# Editing a minibinder against a GNAT-family acetyltransferase

The target is a putative acetyltransferase of the GNAT family from Gammaproteobacteria, or possibly one domain of it. Its site combines a glutamate-rich helix, strands bearing both charged and small side chains, and loops that supply aromatic rings.

Target sequence: MEIRKYSSRYRSQCIEAFESNIGQYFDSSERAEFIEYLDALSESSEYYICLESGGEKLLGCGGIGLNSSVASLAWGLVHKDFHGQGIGTQLTDFRLSYIKHNISLDKVKIETSQHTQGFYEKRGFTVTKTTPNGFGAGIDCVAMELM

Starting minibinder, 92 residues: MSERVERLIEEYVREKGGRGRLPSEILGLAALELARRADIGERRAFRIVRHVRREARSAEEAARLLRFLFRHGGRIDSPEEVVRVGRELAER

Modelled complex:
């Protein structure tokens, strides 16, 4: 697996990976929101893709947002066919390491679903707020922090 | 950077006479700016901004609602409430 900075040539594969997670992890109404996010990215943006070794096949993607003294993990996802292979762990570890070594911040935040909450809890994140159906019917917005 | 996004919105609205809808490029920048200014995650910020675009009566109204959000985003609990509260304040 190789992690690279996003470029628009991977746009279609990122959208496909997002679509594979609709229903359980993302609401279908969020597809247009994700596309707008991708199209708002610039050279200074910190959005990353995971590629299969020796190839151009996208396995997952995710980024880092900055708000003053707080970093956030943004729009992290793994194509459904590649769940359970440690790709999400490697991408999260990469982003946390980047933050630790390049950014002097008080904390790291994420907003995720109840279905992914346990993944971040294992990495030391704690829940700060849960908004039922915050991302759509049946998908809660779970806000979490890592100090 | 916030001044740049607000200027882009104002210029677009002026150029179009307040009509139509804000384009996706402006919405994306507005959502990133909202996430930066308010204690709101990017995922929710994009949800809110797109809801504003969908429900606003014009590009001018969408711009006023977005300006309201940039100043007060942390006080609003849901996208539906943003449109309702923003319209009430604009009429006063």
């Amino acid at each position: 697996m190789e992690i690279r900075k996003y470029s628009s040539r991977y746009r279609s594969q990122c959208i496909e990976a997002f679509e594979s997670n609709i229903g359980q992890y993302f609401d279908s109404s969020e597809r247009a929101e994700f596309i707008e996010y991708l199209d708002a990215l610039s050279e200074s943006s910190e959005y990353y893709i995971c590629l299969e070794s020796g190839g151009e096949k996208l396995l997952g993607c995710g980024g880092i947002g900055l708000n003053s003294s707080v970093a956030s993990l943004a729009w992290g996802l793994v194509h459904k066919d590649f769940h359970g292979q440690g790709i999400g762990t490697q991408l999260t570890d990469f982003r946390l390491s980047y933050i630790k070594h390049n950014i002097s911040l008080d904390k790291v935040k994420i907003e995720t679903s109840q279905h992914t909450q346990g993944f971040y809890e294992k990495r030391g994140f704690t829940v700060t707020k849960t908004t039922p159906n915050g991302f759509g019917a049946g998908i809660d917005c779970v806000a979490m922090e890592l100090m | 950077m916030s001044e740049r996004v607000e200027r882009l919105i104002e210029e677009y609205v002026r150029e179009k006479g307040g009509r139509g809808r804000l384009p996706s490029e402006i919405l994306g920048l507005a959502a990133l700016e909202l996430a930066r200014r308010a204690d709101i995650g990017e995922r929710r910020a994009f949800r809110i901004v797109r809801h504003v675009r969908r429900e606003a009566r014009s590009a001018e109204e969408a711009a006023r609602l977005l300006r309201f959000l940039f100043r007060h985003g942390g006080r609003i609990d849901s996208p539906e409430e943003v449109v309702r509260v923003g319209r009430e304040l604009a009429e006063r």

The binder faces this site with helix 2, helix 3 and the loop between them. Target residues are labelled as such below, and all others belong to the binder. Each variant is made from the best design so far, called the parent sequence, and compared with it. All structures and binding outcomes are computed predictions, without experimental support.

## Variant 1

Where Ile40 is edited to Leu, the binder's predicted affinity is about the same. Either isomer only grazes target Glu111 from the connecting loop, so moving the side-chain branch seems to matter little. A new salt bridge from Arg53 to target Glu36 brings no clear benefit, and the edit is not kept.

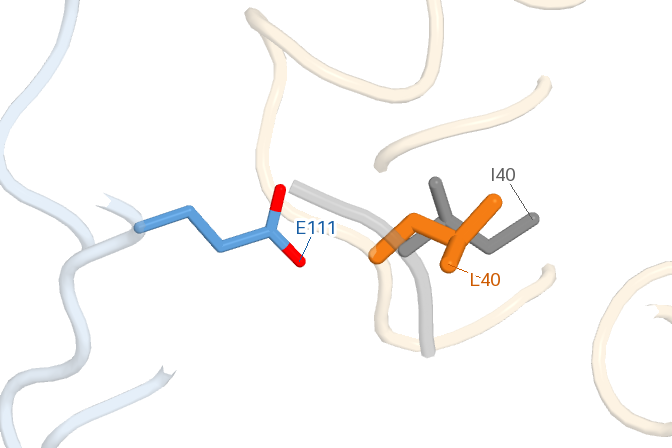
Ile40 to Leu beside target Glu111, with the old side chain gray, the new one orange and the target blue. The close-ups each come from a single predicted structure, whose polar contacts are dashed; some don't hold up in repeat predictions, and the text doesn't count them.

## Variant 2

If the binder undergoes Leu27 to Arg and Ala35 to Leu, both in helix 2, its complex is expected to form about as readily. Arg27 replaces packing against target Glu36 with a salt bridge, perhaps an even trade given the cost of desolvating charges. Leu35, like alanine, only brushes target Asn67. Although Glu42 gains contacts with target Ser72, Ala74 and Trp75, the parent sequence stays.

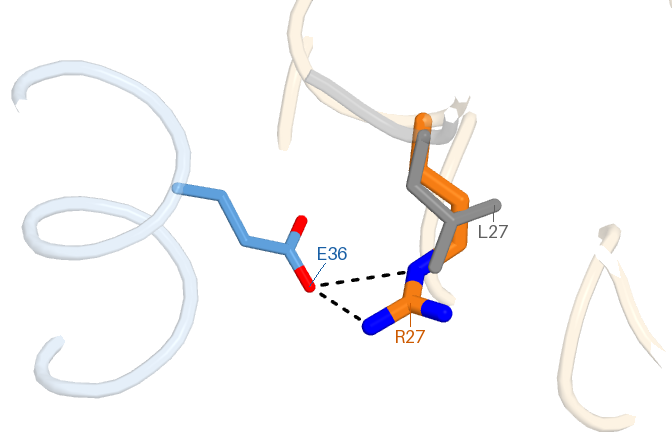
Leu27 to Arg beside target Glu36.

## Variant 3

Against the parent sequence, Ser24 to Leu, Arg43 to Trp and Phe46 to Tyr are predicted to make a far poorer binder. No reliable bound arrangement emerges, and the edits are dropped.

In the parent sequence, Ser24 of helix 2 meets target Glu36, while Phe46 of helix 3 lies against target Glu33, Glu36, Tyr37 and Trp75. Nearby, Arg43 forms a salt bridge with target Glu30, hydrogen bonds to the backbone of target Tyr25 and nestles among target Phe26, Trp75 and Phe135. Tryptophan cannot supply that charge, a plausible cause that this combined change does not isolate.

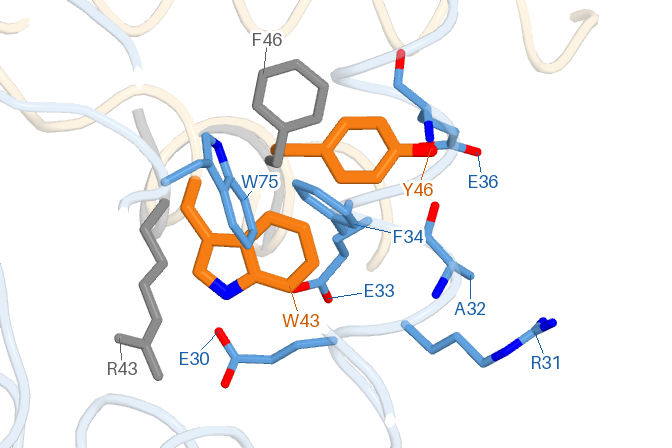
Arg43 to Trp and Phe46 to Tyr, laid onto the parent's pose near target Glu30, Glu33, Glu36 and Trp75.

## Variant 4

With Leu27 edited to Tyr, the binder is modelled to bind much as before. The ring makes no lasting contact where leucine rested against target Glu36. That glutamate also loses Ser24 but gains a salt bridge from Arg53. The leucine's packing therefore looks dispensable, though the edit is not adopted.

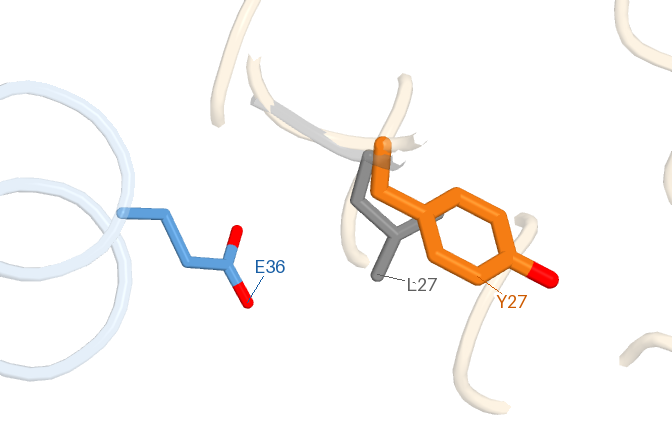
Leu27 to Tyr beside target Glu36.

## Variant 5

Carrying Glu42 to Phe, the modelled complex appears about as stable as the parent's. Early in helix 3, the ring settles against target Tyr37, Ala74 and Trp75, which glutamate only skims. However, Leu32 leaves target Tyr37 and Ala40 for target Gly65 and Asn67, and Ser24 parts from target Glu36. Gains and losses may cancel, and the parent sequence stands.

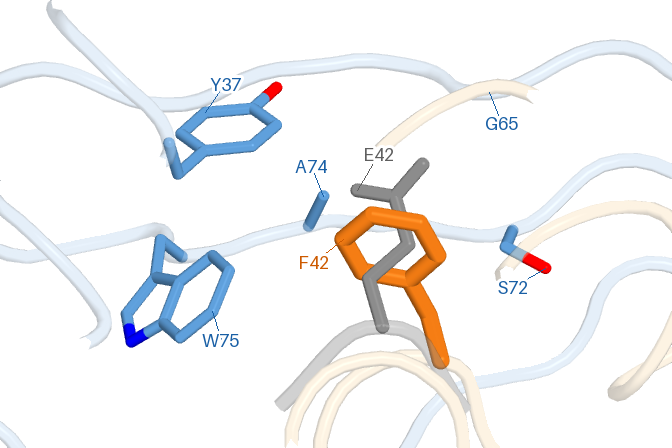
Glu42 to Phe near target Tyr37, Ala74 and Trp75.

## Variant 6

Where Gly28 is edited to Ala, predicted affinity slips. This helix 2 glycine lies just within reach of target Glu36 and Ala40. The added methyl presses on target Glu36, while Leu32 loses target Ala40, suggesting that even a small side chain wedges the helices apart. Glycine is retained.

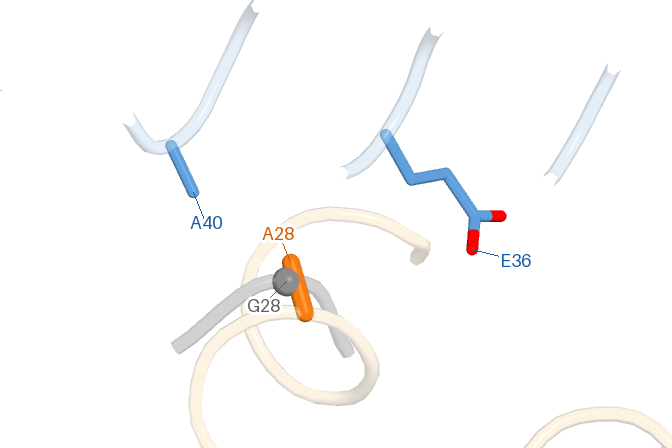
Gly28 to Ala beside target Glu36 and Ala40.

## Variant 7

If the binder undergoes Leu29 to Met and Arg43 to Phe, its complex is expected to form far less readily. The variant cannot be placed with confidence and is discarded. Leu29 in helix 2 hardly reaches target Ala40, so suspicion falls, without proof, on position 43. Phenylalanine might suit the surrounding rings but cannot pair with target Glu30.

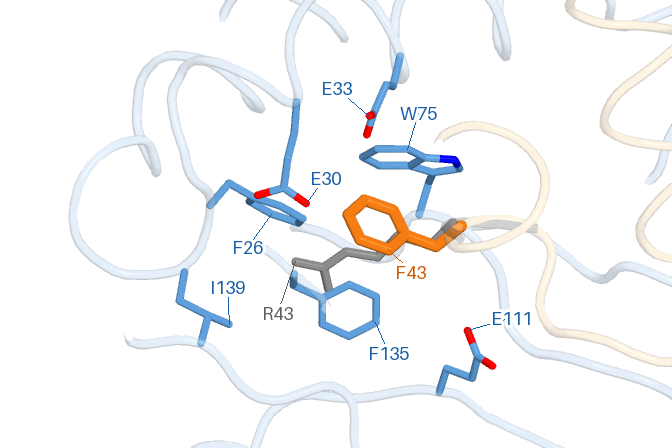
Arg43 to Phe among target Phe26, Glu30, Trp75 and Phe135.

## Variant 8

Against the parent sequence, Gly28 to Ser is predicted to leave a far poorer binder. With no dependable model of the complex, the cause must be inferred. As with alanine, there may be too little room beside target Glu36 and Ala40, and a hydroxyl is also costly to bury without a partner. The edit is rejected.

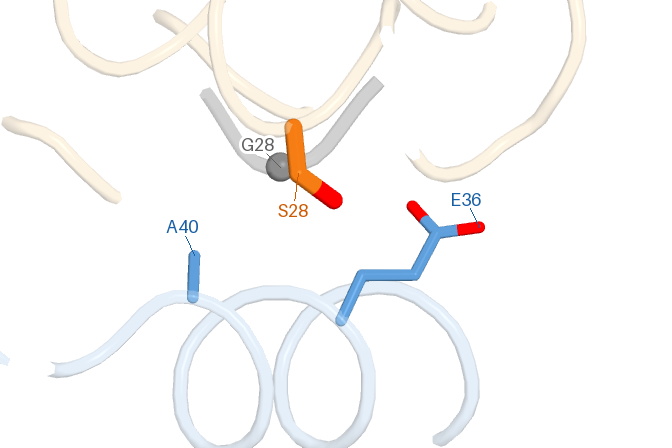
Gly28 to Ser beside target Glu36 and Ala40.

## Variant 9

Given Arg21 to Gly, Leu29 to Ile and Glu42 to Phe, the binder is modelled to bind far less readily. Its placement becomes uncertain, and the edits are dropped. Phe42 is tolerated alone, which implicates the other edits or the combination. Arg21 has no lasting target contact and Leu29 very little, so a looser loop or a beta-branched residue in helix 2 may disturb the binder's own shape.

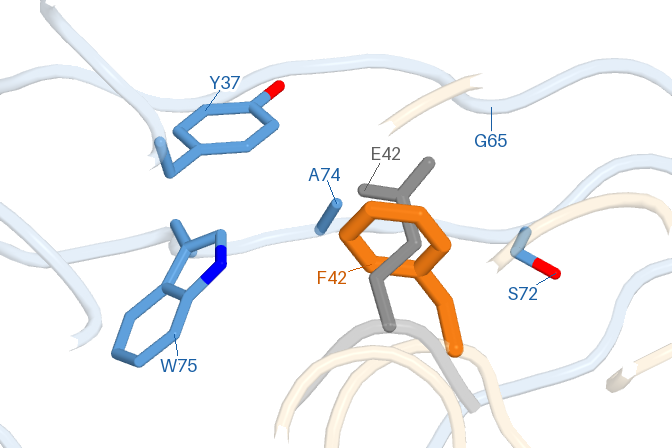
Glu42 to Phe with target Tyr37, Gly65, Ser72, Ala74 and Trp75.

## Variant 10

Carrying Tyr12 to Met, Gly28 to Ser and Glu42 to Tyr, the modelled complex appears less stable than the parent's. The binder shifts: Ser28 grazes target Tyr37, Tyr42 leans on target Ala74, and Leu32 trades target Tyr37 and Ala40 for target Gly65 and Asn67. Position 12 in helix 1 remains outside the interface. Crowding at position 28 again fits, perhaps partly relieved by the shift. No edit is kept.

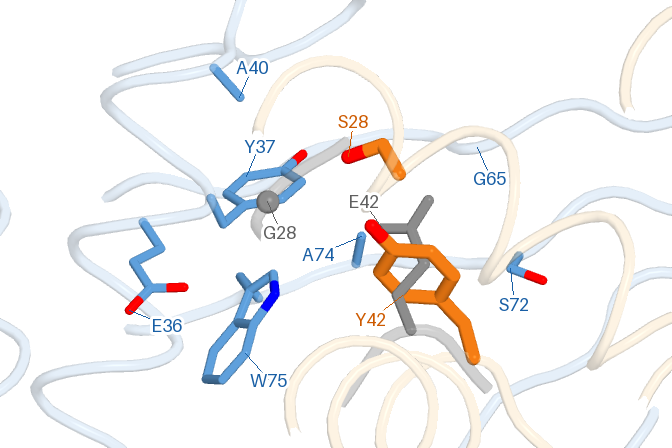
Glu42 to Tyr and Gly28 to Ser near target Glu36, Tyr37, Ala40 and Ala74.

## Variant 11

Where Arg43 is edited to Lys, predicted affinity falls steeply. No convincing bound position remains, and this time a single edit is responsible. Lysine keeps the positive charge but lacks the flat guanidinium group, which can lie against aromatic rings while donating hydrogen bonds in several directions. The pocket around target Glu30 and Trp75 apparently needs that combination, and Arg43 stays.

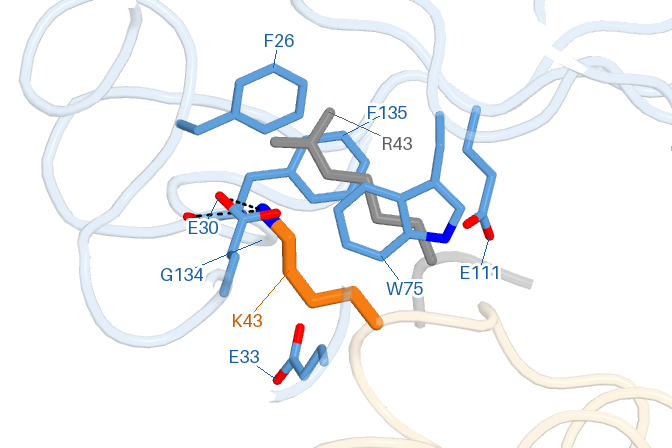
Arg43 to Lys among target Phe26, Glu30, Trp75 and Phe135.

## Variant 12

If the binder undergoes Glu42 to Phe, Arg44 to Met and Arg75 to Glu, its complex is expected to form about as readily. The binder shifts, with Phe42 and Leu32 rearranging their contacts as in variant 5. In helix 3, Met44 gives up arginine's salt bridge to target Glu111 and contact with target Cys141, but keeps target Phe135 and makes a backbone hydrogen bond to target Glu111. Loop position 75 stays unengaged. Arg44 thus seems more replaceable than Arg43, although the parent sequence is unchanged.

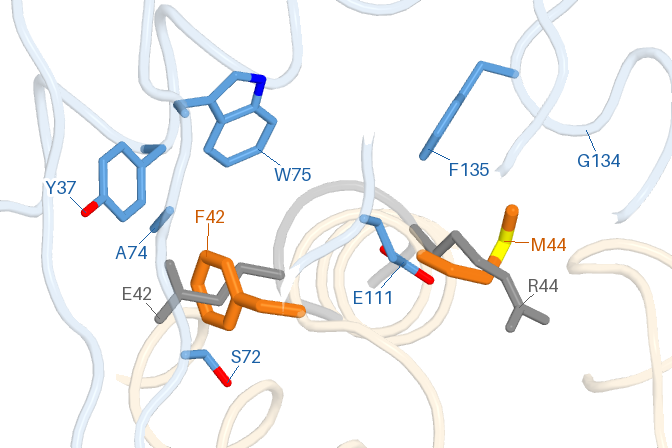
Arg44 to Met and Glu42 to Phe near target Tyr37, Trp75, Glu111 and Phe135.

## Variant 13

Against the parent sequence, Leu27 to Asn, Glu42 to Val and Phe46 to Tyr are predicted to give a poorer binder. Asn27 scarcely reaches target Glu36, Tyr46 lacks phenylalanine's contact with target Trp75, and Leu32 loses target Ala40. This lost packing may outweigh new contacts from Val42 to target Tyr37 and from Arg36 to target Asn67. No single edit can be blamed, and all are dropped.

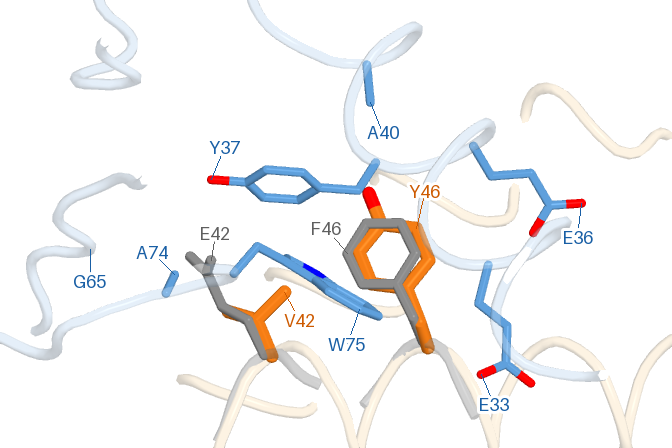
Phe46 to Tyr and Glu42 to Val near target Glu33, Glu36, Tyr37 and Trp75.

## Variant 14

With Ala38 to Ser and Ile40 to Leu, the binder is now predicted to bind more readily. Both loop positions go from marginal contact to backbone hydrogen bonding, Ser38 with target Asn67 and Lys109, and Leu40 with target Lys109. Glu42 engages target Ser72 and Ala74, and Arg44 adds a backbone bond to target Glu111, although Asp39 loses its salt bridge to target Lys109.

The loop seems to sit better along the target strand. Since Leu40 alone is neutral, the gain probably comes from Ser38 or from the pairing. Both edits enter the parent sequence.

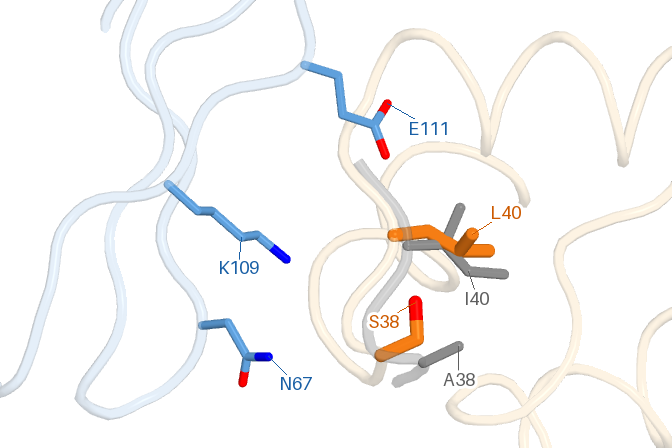
Ala38 to Ser and Ile40 to Leu beside target Asn67, Lys109 and Glu111.

## Variant 15

Carrying Val13 to Leu, the modelled complex appears more stable than the parent's. Neither residue holds a target contact from helix 1. Elsewhere, Ala35 gains a backbone hydrogen bond to target Lys109, while Ser24 loses target Glu36 and Phe46 loses target Glu33. These mixed changes do not clearly explain the gain, though leucine's greater helix propensity may steady the fold. The edit is carried forward.

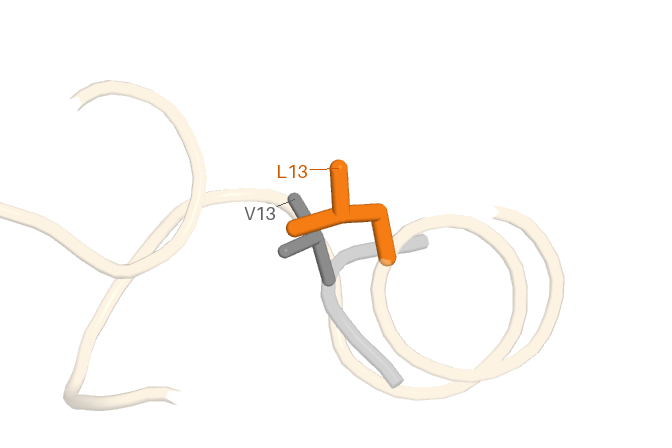
Val13 to Leu, with no target residue near enough to draw.

## Variant 16

Where Ser24 to Met, Leu29 to Ile and Arg36 to Ala are made in helix 2, predicted affinity slips. Met24 rests more fully on target Glu36, Ile29 still just reaches target Ala40, and Ala36 preserves the backbone hydrogen bond to target Asn67. Arg50 loses target Ala32, while Glu42 and Arg47 gain contacts with target Tyr37 and Gly134, respectively. The contacts leave the decline unexplained, and the edits are not kept.

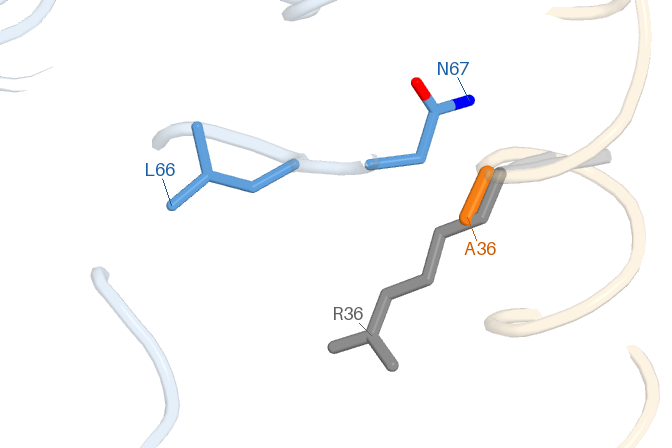
Arg36 to Ala beside target Leu66 and Asn67.

## Variant 17

If the binder undergoes Glu91 to Ser, its complex is expected to form about as readily. Neither side chain engages the target from helix 5, so the lost charge appears unimportant to the interface. The parent sequence keeps Glu91.

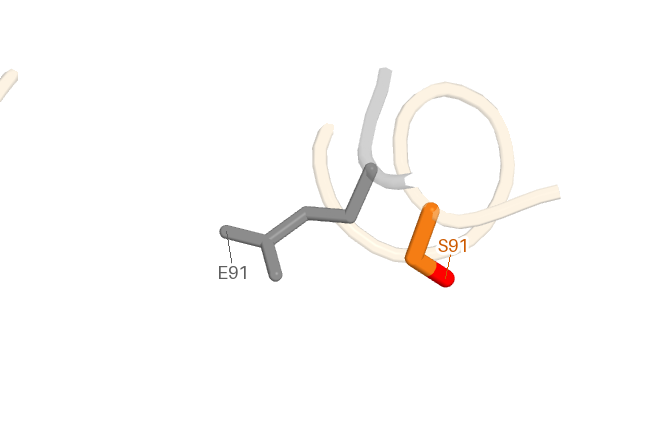
Glu91 to Ser, with no target residue near enough to draw.

## Variant 18

Against the parent sequence, Glu15 to Arg, Leu27 to Ser and Arg71 to Ser are predicted to make a better binder. These positions, in helices 1, 2 and 4, have no persistent target contact in either design. Ser24 regains target Glu36 and Arg47 hydrogen bonds to the backbone of target Gly134, while Arg44 loses packing with target Phe135 and Arg50 with target Glu33. The benefit seems indirect and cannot be assigned to one edit. All three are kept.

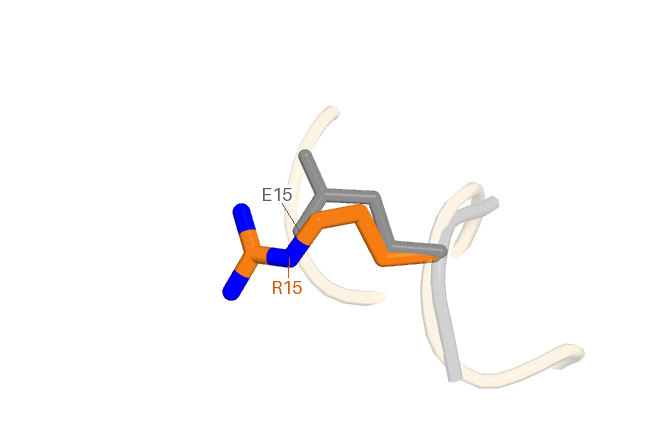
Glu15 to Arg, with no target residue near enough to draw.

## Variant 19

Given Leu32 to Pro and Arg44 to Lys, the binder is modelled to bind less readily. Pro32 loses leucine's hold on target Tyr37 and Ala40 and, lacking an amide hydrogen, may distort helix 2. Lys44 keeps the backbone hydrogen bond to target Glu111 and contact with target Cys141, but not the salt bridge. Either edit could outweigh the packing Phe46 regains with target Glu33 and Trp75, and neither is adopted.

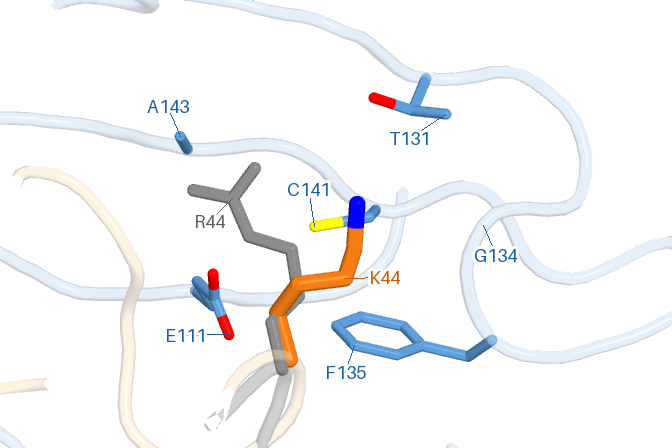
Arg44 to Lys near target Glu111, Phe135 and Cys141.

## What the target wants from a binder

The best design is variant 18, which carries Val13 to Leu, Glu15 to Arg, Leu27 to Ser, Ala38 to Ser, Ile40 to Leu and Arg71 to Ser. It is predicted to bind far better than the starting design, with a confidently modelled interface.

Final sequence: MSERVERLIEEYLRRKGGRGRLPSEISGLAALELARRSDLGERRAFRIVRHVRREARSAEEAARLLRFLFSHGGRIDSPEEVVRVGRELAER

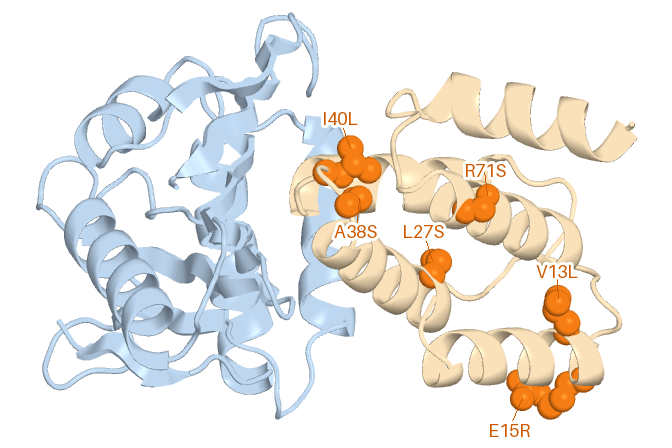
The final complex, with the target pale blue, the binder pale orange and side chains that differ from the start as orange spheres.

The predictions favor an arginine-rich helix 3 facing the target's glutamates and aromatic rings. The clearest requirement is Arg43, which pairs with target Glu30 amid target Phe26, Trp75 and Phe135. Arg44, Arg47 and Arg50 pair with target Glu111, Glu33 and Glu36, respectively, although methionine is tolerated at position 44 in one combination and the other two are untested. Phe46 adds a nonpolar ring against target Tyr37.

In helix 2, they favor glycine at position 28 and a hydrophobic Leu32 against target Tyr37 and Ala40. The following loop does best with Ser38 and Leu40, making backbone hydrogen bonds along the target strand that holds Lys109 and Glu111. Positions 27 and 42 accept varied chemistry, and residues outside the interface, such as Leu13, can help.

The predictions argue most directly against replacing Arg43, even with lysine, and against adding a side chain at Gly28. Proline at position 32, tyrosine at position 46 and replacements of Leu29 also deserve caution, since they appear only in poorer variants, though always alongside other edits.